Mutations in an antibody Fv modelled against a cold-shock protein

The starting design was an antibody Fv that sat with its loops over the aromatic face of a cold-shock protein and an adjoining turn.

Target sequence: MATGKVKWFNPDKGYGFITGDDGKDYFVHHSEIQVQGFRSLSEGQTVEFDPERGDKGPKAVRVRITA

Starting design: VH: QVQLVQSGAEVKKPGSSVKVSCKASGGTFRNWEISWVRQAPGQGLEWMGWILTGLGYTNYAQKFQGRVIITADESSNTAYMELNSLKSEDTAVYYCAKDRNNFRPGIPGSYDNYLDIWGQGTMVTVSS VL: DIVLTQTPLSLPVSLGDQASISCRSSQSLLNIGGITQFHWYLQKPGQSPKLLIYKVSNRASGVPDRFSGSGSGTDFTLKISRVEAEDLGVYFCSQLSFGGITTFGAGTKLELK

Co-folded model of the target and the binder:
């Protein structure tokens, strides 16, 4: 499990990037956002996530917004 | 100048598959989002799905989930749409189209999310 | 999926007429920082669709100022102040919201009386 901040997220397209505390950018798809209702993120939100290496680079799965 | 050039017309039998190509020129293909849209004769436009060409992520319309496969080959700057288990109602012109937005991990995309460059279309006819 | 309902489906006009095309969405579209991903495309006979109006009211490059778009929420309108022959064709509204799903209206055919 890793922590980071939302760099940007386009809720219409359903994807964006999280900058991990390790300084890496992680791709996030809206299907991985663990919230009730509309799955979206906002720039600057602090999140927890499971880092994975995808074929094209790092991605964030099981993303949770930390309050 | 950015252009999308599609493969030629195809005639297919029911139950078969078709794979339409969409070759890009100009620009930086790996940063693109390519959508596929079809139009049955005399009918409207129907969005099928998109691909993030450099990441390989896809998003499909529910109607086509399980039958459509959208892929991209960065080495040839070509996107592909494959539609399986063809039926006569799949007879249509199939378009590829580029979303205006270009993305990169470190730089946010703009909120310009519309299809500004369209291929010429590929007629696919499904008949016995 | 969000359904876009265009009215009318056929719009017969004379050259020089004002034309108005309505597009209603089945639910309110997202507005993020004043931006709604709602667009209009024109398909002339024998051609691929071309972008006409983006983000509700912005004309695409080369589109004359006789075209205007407006609307918010569920109700959107395209107006042509004086129809010219090159304006004939099928107009499609489109939206993108809610997880990257695009939908189109059924189209409005602008044609001569």
């Amino acid at each position: 499990m890793a922590t980071g901040k939302v760099k940007w997220f386009n809720p219409d397209k359903g994807y964006g990037f999280i900058t991990g505390d390790d300084g890496k950018d992680y791709f996030v798809h809206h299907s991985e956002i663990q919230v009730q209702g509309f799955r979206s993120l906002s720039e600057g939100q602090t999140v927890e996530f499971d880092p994975e290496r995808g074929d094209k680079g790092p991605k964030a799965v099981r993303v949770r917004i930390t309050a | 100048q950015v252009q999308l050039v599609q493969s030629g017309a195809e005639v297919k039998k029911p139950g078969s598959s078709v794979k339409v190509s969409c070759k890009a020129s100009g620009g930086t293909f790996r940063n693109w989002e390519i959508s596929w849209v079809r139009q049955a004769p005399g009918q409207g436009l129907e969005w099928m799905g998109w691909i993030l060409t450099g990441l390989g992520y896809t998003n499909y319309a529910q109607k086509f989930q399980g039958r459509v496969i959208i892929t991209a080959d960065e080495s040839s700057n070509t996107a592909y749409m494959e539609l399986n288990s063809l039926k006569s109602e799949d007879t249509a012109v199939y378009y590829c189209a580029k979303d205006r937005n270009n993305f990169r991990p470190g730089i946010p995309g703009s909120y310009d999310n519309y299809l500004d460059i369209w291929g010429q279309g590929t007629m696919v006819t499904v008949s016995s | 999926d969000i359904v876009l309902t265009q009215t009318p489906l056929s719009l017969p006009v004379s050259l020089g007429d004002q034309a108005s095309i309505s597009c209603r969405s089945s639910q309110s579209l997202l507005n993020i920082g004043g931006i709604t991903q709602f667009h209009w495309y024109l398909q002339k006979p024998g051609q691929s669709p071309k972008l006409l109006i983006y983000k509700v009211s912005n004309r695409a490059s080369g589109v004359p100022d006789r075209f205007s778009g407006s609307g918010s929420g569920t109700d959107f309108t395209l107006k042509i102040s004086r129809v010219e022959a090159e304006d004939l064709g099928v107009y499609f509204c489109s939206q993108l919201s809610f997880g990257g799903i695009t939908t189109f209206g059924a189209g409005t055919k602008l044609e001569l009386k």

Numbering is sequential along each chain; H: and L: mark the binder's heavy and light chains, and unprefixed residues belong to the target. All structures and binding outcomes were computed, and none was measured.

CDR-H2 covered Tyr15 and Phe27, while CDR-H3 reached Trp8, Asn10 and Phe17. H:Glu33 and H:Asp99 formed salt bridges with Lys13, and the light chain met Pro11, Asp12 and Phe38.

The first mutant had phenylalanine in place of H:Tyr57 (packed on Phe27), arginine in place of H:Asn113 (touching Lys13 and hydrogen-bonded to Asn10) and methionine in place of L:Leu30 (against Phe38). It was predicted to be severely damaging. No reliable pose emerged, though arginine beside Lys13 might have been repelled. The starting sequence remained the working design.

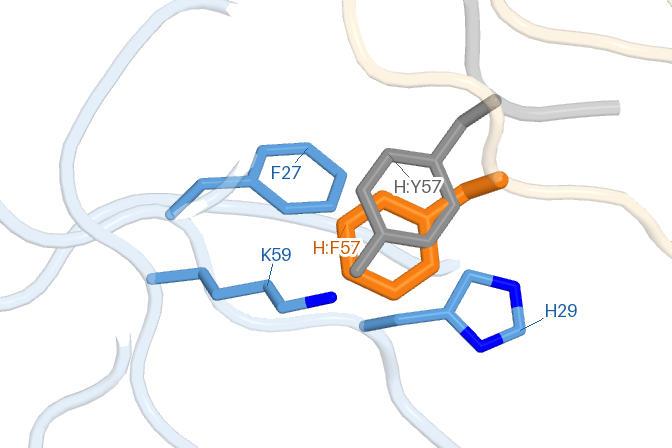
Phenylalanine in place of H:Tyr57 near Phe27, His29 and Lys59, with the old side chain gray, the new one orange and target residues blue. Throughout, dashed lines are the polar contacts of just the one model drawn; the text counts only contacts that most of the models share.

Next came aspartate in place of H:Gly106, proline in place of H:Gly109 and tyrosine in place of L:Gly33. These glycines had respectively grazed Lys7, grazed Trp8 and made no lasting contact. The calculation favored the mutant, which became the working design. H:Pro109 packed on Trp8 and Asn10, L:Tyr33 covered Pro11, and H:Asp106 only brushed Lys7. Added surface and stiffer loops may both have helped.

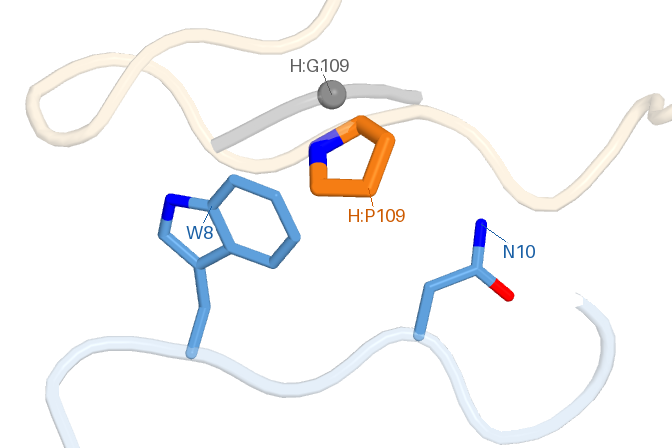
Proline in place of H:Gly109, with Trp8 and Asn10.

Serine in place of H:Asp106, at the edge of Lys7, was combined with glycine in place of H:Pro109, which lay on Trp8 and Asn10. This was disfavored. Neither replacement held a contact, and the loop lost backbone hydrogen bonds to Lys7 and Trp8, suggesting that the old pair helped position it.

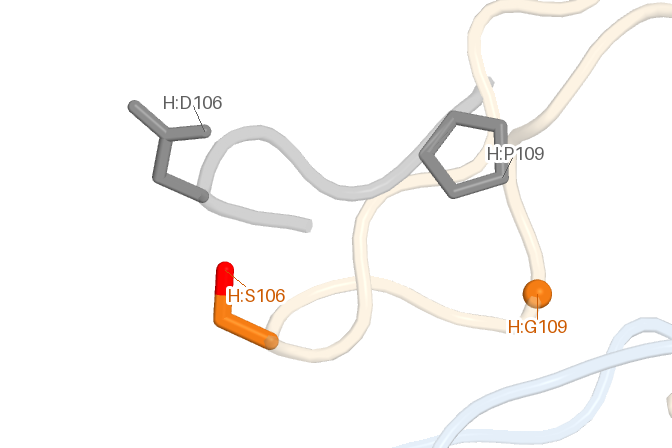
Glycine in place of H:Pro109 and serine in place of H:Asp106, with the old binder laid onto the new pose and no target residue close enough to draw.

Another mutant carried glutamine in place of H:Tyr57 (on Phe27), leucine in place of L:Ile32 (on Phe38) and aspartate in place of L:Leu96 (on Asp12 and Lys13). The set was predicted to be damaging. The glutamine and leucine kept their partners, and L:Asp96 paired with Lys13. Placing an acid near Asp12 may have outweighed that salt bridge.

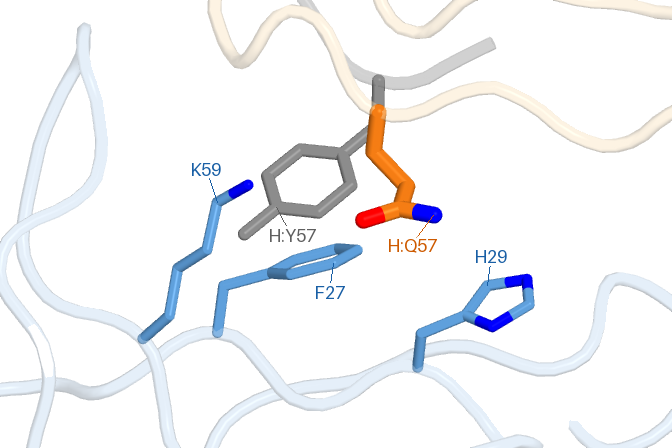
Glutamine in place of H:Tyr57, with Phe27, His29 and Lys59.

Aspartate in place of H:Arg104, whose backbone bonded to Trp8, accompanied lysine in place of H:Pro108, which packed on Trp8. Predicted to be advantageous, both were carried forward. The backbone bond survived, H:Lys108 paired with Glu43, and H:Asp106 now bridged to Lys7 despite the nearby Asp25. Better charge matching was a plausible reason.

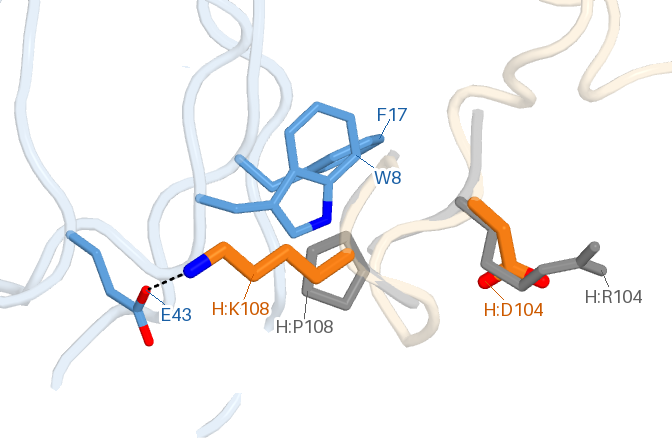
Aspartate in place of H:Arg104 and lysine in place of H:Pro108, with Trp8, Phe17 and Glu43.

H:Leu52 rested on Tyr15 and Phe27, and L:Gly100 made a backbone hydrogen bond with Asp12. Glutamine in place of the leucine, with aspartate in place of the glycine, was strongly disfavored. H:Gln52 left the aromatic rings, probably a costly loss of hydrophobic packing. L:Asp100 kept its bond, but neighboring L:Gly99 lost its own to Asp12.

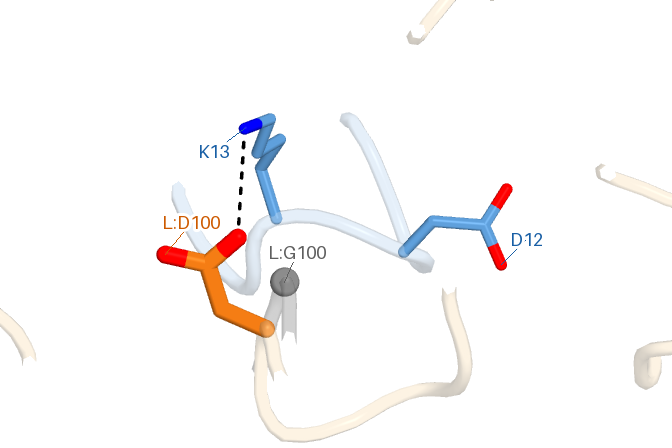
Aspartate in place of L:Gly100, with Asp12 and Lys13.

Serine in place of H:Tyr111 (on Pro11), leucine in place of L:Phe38 (no stable contact) and isoleucine in place of L:Leu96 (on Asp12 and Lys13) were predicted to be tolerated, but were not retained. H:Ser111 let go of the target and L:Ile96 merely skimmed Lys13, so the old contacts appeared dispensable.

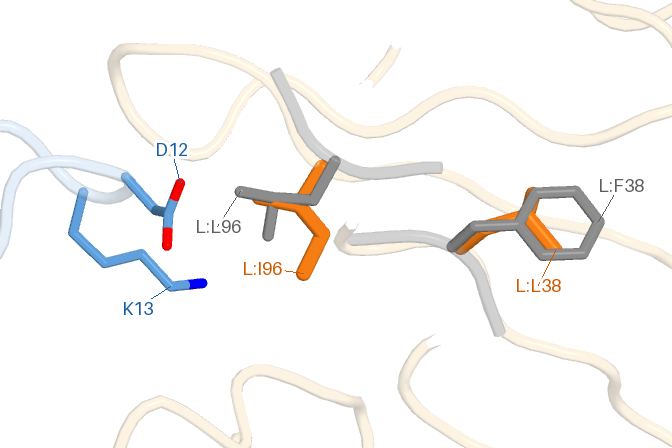
Isoleucine in place of L:Leu96 and leucine in place of L:Phe38, with Asp12 and Lys13.

Two reversions followed: proline in place of H:Lys108, the partner of Glu43, and glycine in place of L:Tyr33, which covered Pro11 and hydrogen-bonded to Ser40. The calculation disfavored them. All those interactions disappeared, probably explaining the decline, and the proline only grazed Trp8.

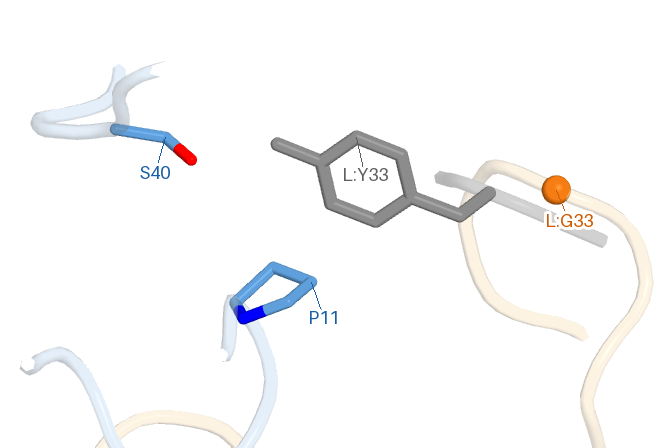
Glycine in place of L:Tyr33, with Pro11 and Ser40.

Tryptophan in place of H:Leu55, which touched Phe27 and Lys56, was paired with glycine in place of H:Asp106, the partner of Lys7. The predicted effect was damaging. Although the indole also reached Phe17, Gly57 and Pro58, the Lys7 salt bridge and the H:Asp104 backbone bond to Trp8 were lost. Broader packing apparently could not compensate.

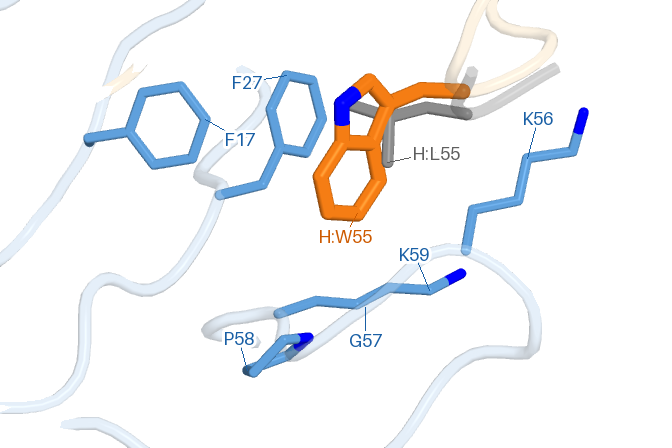
Tryptophan in place of H:Leu55, with Phe17, Phe27, Lys56, Gly57 and Pro58.

A further mutant had isoleucine in place of H:Leu52 (on Tyr15 and Phe27) and tyrosine in place of H:Asn113 (touching Lys13 and hydrogen-bonded to Asn10 and Asp12). It was disfavored. Isoleucine preserved the packing, but tyrosine lost the Asp12 bond, and H:Asp104 released Trp8. The ring may have been too bulky for this polar site.

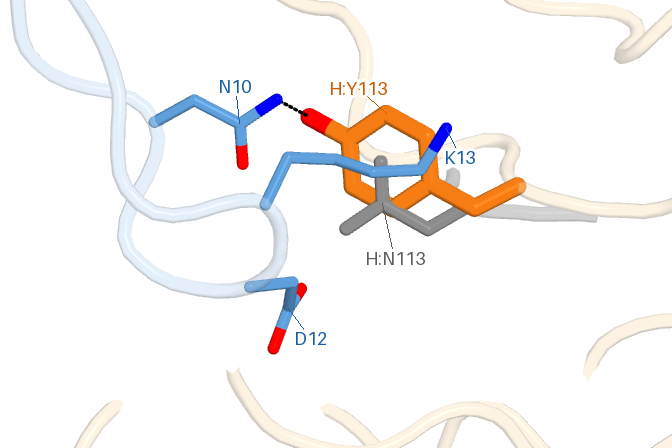
Tyrosine in place of H:Asn113, with Asn10, Asp12 and Lys13.

Lysine in place of H:Glu33, histidine in place of H:Tyr57 and isoleucine in place of L:Gln37 came together. The originals had respectively bonded to Lys13 and Tyr15, packed on Phe27 and His29, and hydrogen-bonded to Asp12. The mutant was predicted to be damaging. H:Lys33 faced Lys13 and both salt bridges to that residue vanished, making repulsion a likely cause. Isoleucine could not hydrogen-bond to Asp12, and histidine shifted toward Lys56 and Lys59.

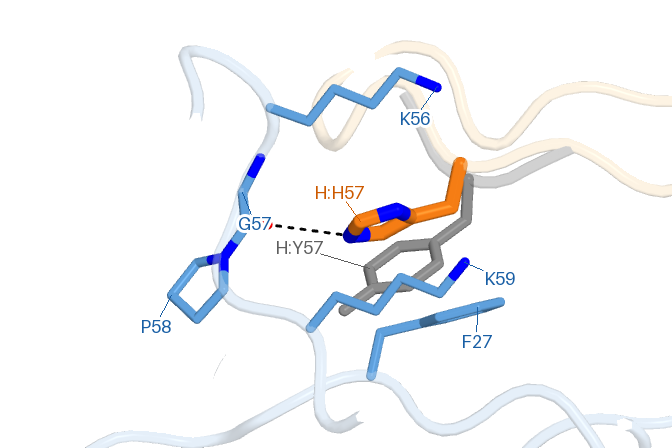
Histidine in place of H:Tyr57, with the old binder laid onto the new pose, near Phe27, Lys56, Gly57 and Lys59.

Isoleucine in place of H:Gly54, which skimmed Lys56, joined aspartate in place of L:Gly100, backbone-bonded to Asp12. The calculation disfavored this pair. Isoleucine gained no packing, while aspartate kept the bond and touched Lys13. Both L:Asp100 mutants lost the H:Asp104 bond to Trp8, hinting at a shared disturbance; the larger earlier penalty may have reflected H:Gln52.

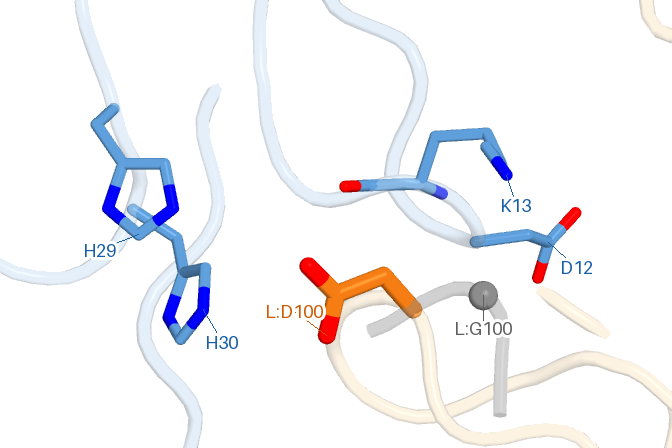
Aspartate in place of L:Gly100, with Asp12, Lys13, His29 and His30.

With serine in place of H:Gly54 (near Lys56) and leucine in place of H:Lys108 (paired with Glu43), predicted binding was essentially unchanged, and the working design stayed. Serine remained peripheral, while leucine packed on Trp8. That packing may have offset the lost salt bridge, which thus seemed replaceable.

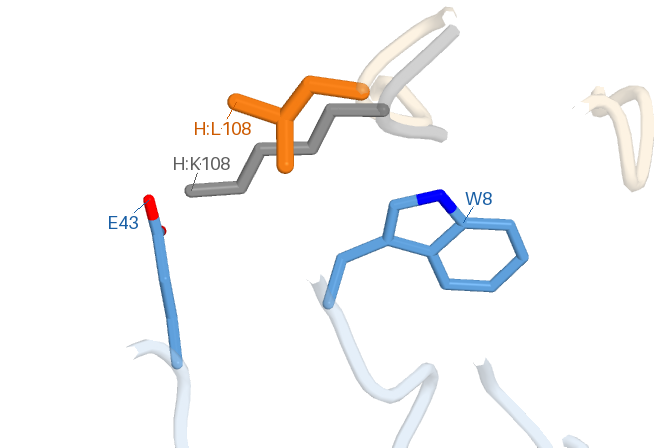
Leucine in place of H:Lys108, with Trp8 and Glu43.

Histidine in place of L:Asn31, hydrogen-bonded to Asp12, and tryptophan in place of L:Leu96, against Asp12 and Lys13, were jointly disfavored. Histidine kept the bond, but tryptophan touched only Lys13, and the light chain lost contacts with His30, Phe38 and the Asp12 backbone. The larger rings possibly crowded the turn.

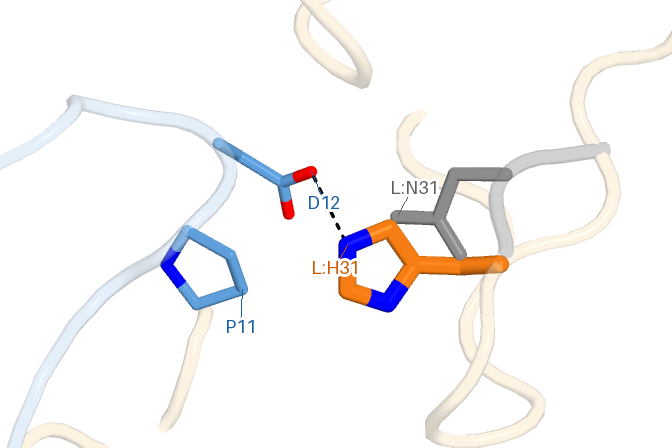
Histidine in place of L:Asn31, with Pro11 and Asp12.

The next mutant had proline in place of H:Leu55 (on Phe27 and Lys56), glutamine in place of H:Pro105 (on Phe17 and Asp25) and threonine in place of H:Asn113 (bonded to Asn10 and Asp12). It was predicted to be damaging. Packing on Lys56 and Asp25 disappeared, although position 105 kept its backbone bonds to Lys7 and Trp8. Threonine made neither of the asparagine's hydrogen bonds, perhaps for lack of reach.

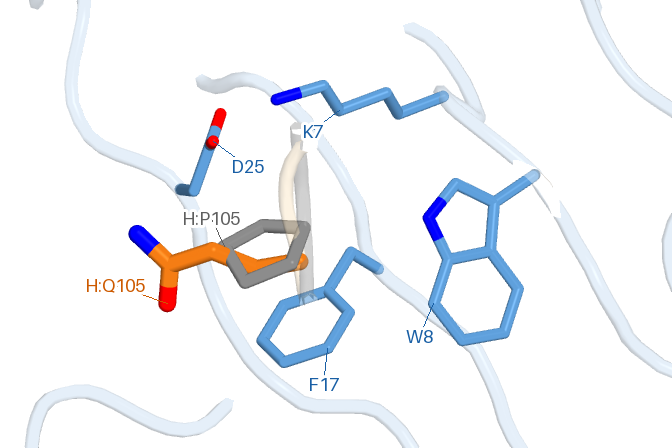
Glutamine in place of H:Pro105, with Lys7, Trp8, Phe17 and Asp25.

Phenylalanine in place of H:Tyr57 (on Phe27 and His29), with isoleucine in place of H:Phe103 (on Tyr15), was favored by the calculation and became the working design. H:Phe57 kept both contacts, and H:Ile103 reached Phe17 as well as Tyr15, possibly fitting the rings better. H:Phe57 was therefore unlikely to explain the first mutant's result by itself.

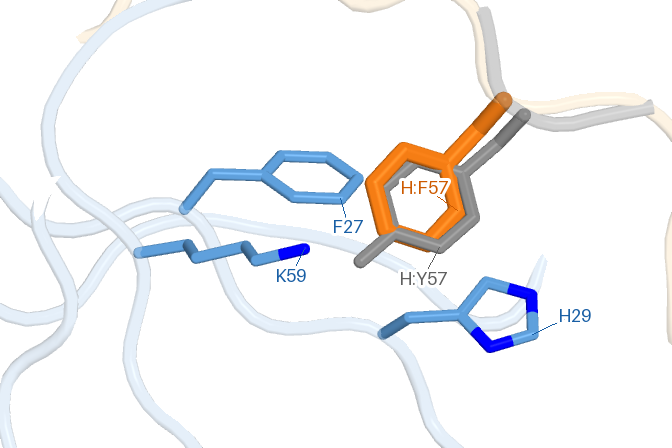
Phenylalanine in place of H:Tyr57, with Phe27, His29 and Lys59.

Leucine in place of H:Phe57, still on Phe27 and His29, came with isoleucine in place of L:Leu29, which had no steady contact. The pair was predicted to be advantageous and was kept. Neither position changed partners, but L:Asn31 gained packing on Asp12, and L:Ile32 and L:Phe98 on Pro11. The light-chain loops may have settled more closely.

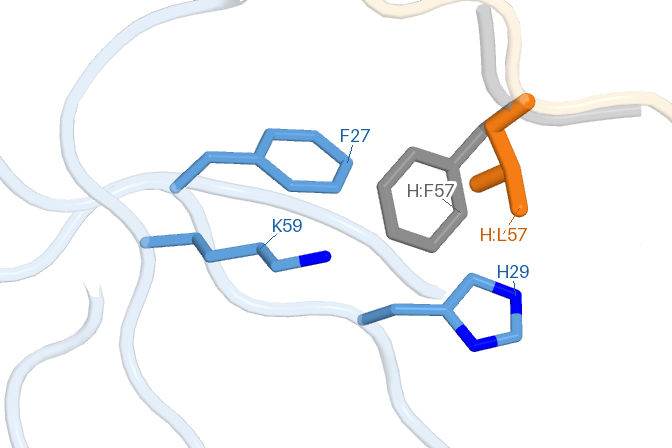
Leucine in place of H:Phe57, with Phe27, His29 and Lys59.

Tyrosine in place of H:Trp32, which did not engage the target, and phenylalanine in place of H:Leu57, on Phe27 and His29, were neutral in the calculation and were not adopted. Contacts at both positions were unchanged, suggesting that position 57 accepted either hydrophobic residue.

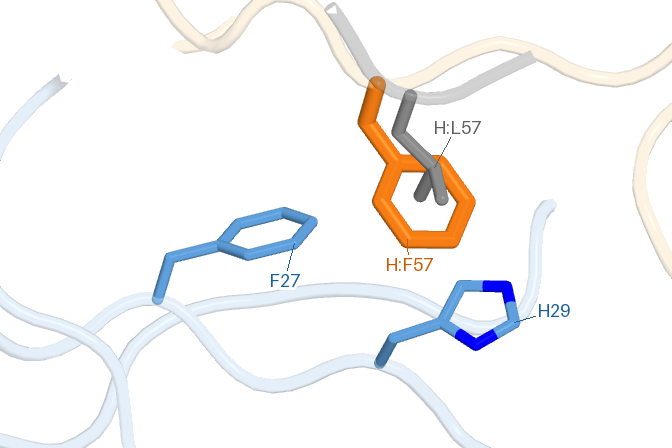
Phenylalanine in place of H:Leu57, with Phe27 and His29.

The best design carried H:Leu57, H:Ile103, H:Asp104, H:Asp106, H:Lys108, H:Pro109, L:Ile29 and L:Tyr33. Its interface was confidently modelled, and its predicted binding was far better than at the start.

Final design: VH: QVQLVQSGAEVKKPGSSVKVSCKASGGTFRNWEISWVRQAPGQGLEWMGWILTGLGLTNYAQKFQGRVIITADESSNTAYMELNSLKSEDTAVYYCAKDRNNIDPDIKPSYDNYLDIWGQGTMVTVSS VL: DIVLTQTPLSLPVSLGDQASISCRSSQSILNIYGITQFHWYLQKPGQSPKLLIYKVSNRASGVPDRFSGSGSGTDFTLKISRVEAEDLGVYFCSQLSFGGITTFGAGTKLELK

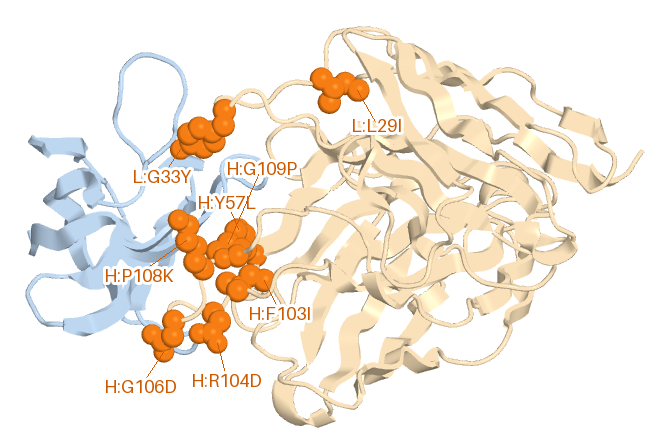
The final complex, with the target pale blue, the binder pale orange and side chains differing from the start as orange spheres.

Because mutations came in groups, individual preferences remained inferences. The predictions favored hydrophobic residues at H:52, H:55, H:57 and H:103 over Tyr15, Phe17 and Phe27, prolines at H:105 and H:109 along the Lys7 and Trp8 strand, and tyrosine at L:33 on Pro11. They favored acids at H:33 and H:99 for Lys13 and at H:106 for Lys7, with lysine or leucine at H:108. The Asn10 to Lys13 turn was best served by hydrogen-bonding amides at H:113, L:31 and L:37 and by glycine at L:100. The calculations argued against positive charge beside Lys13, acids or bulky rings crowding Asp12, and a polar residue at H:52.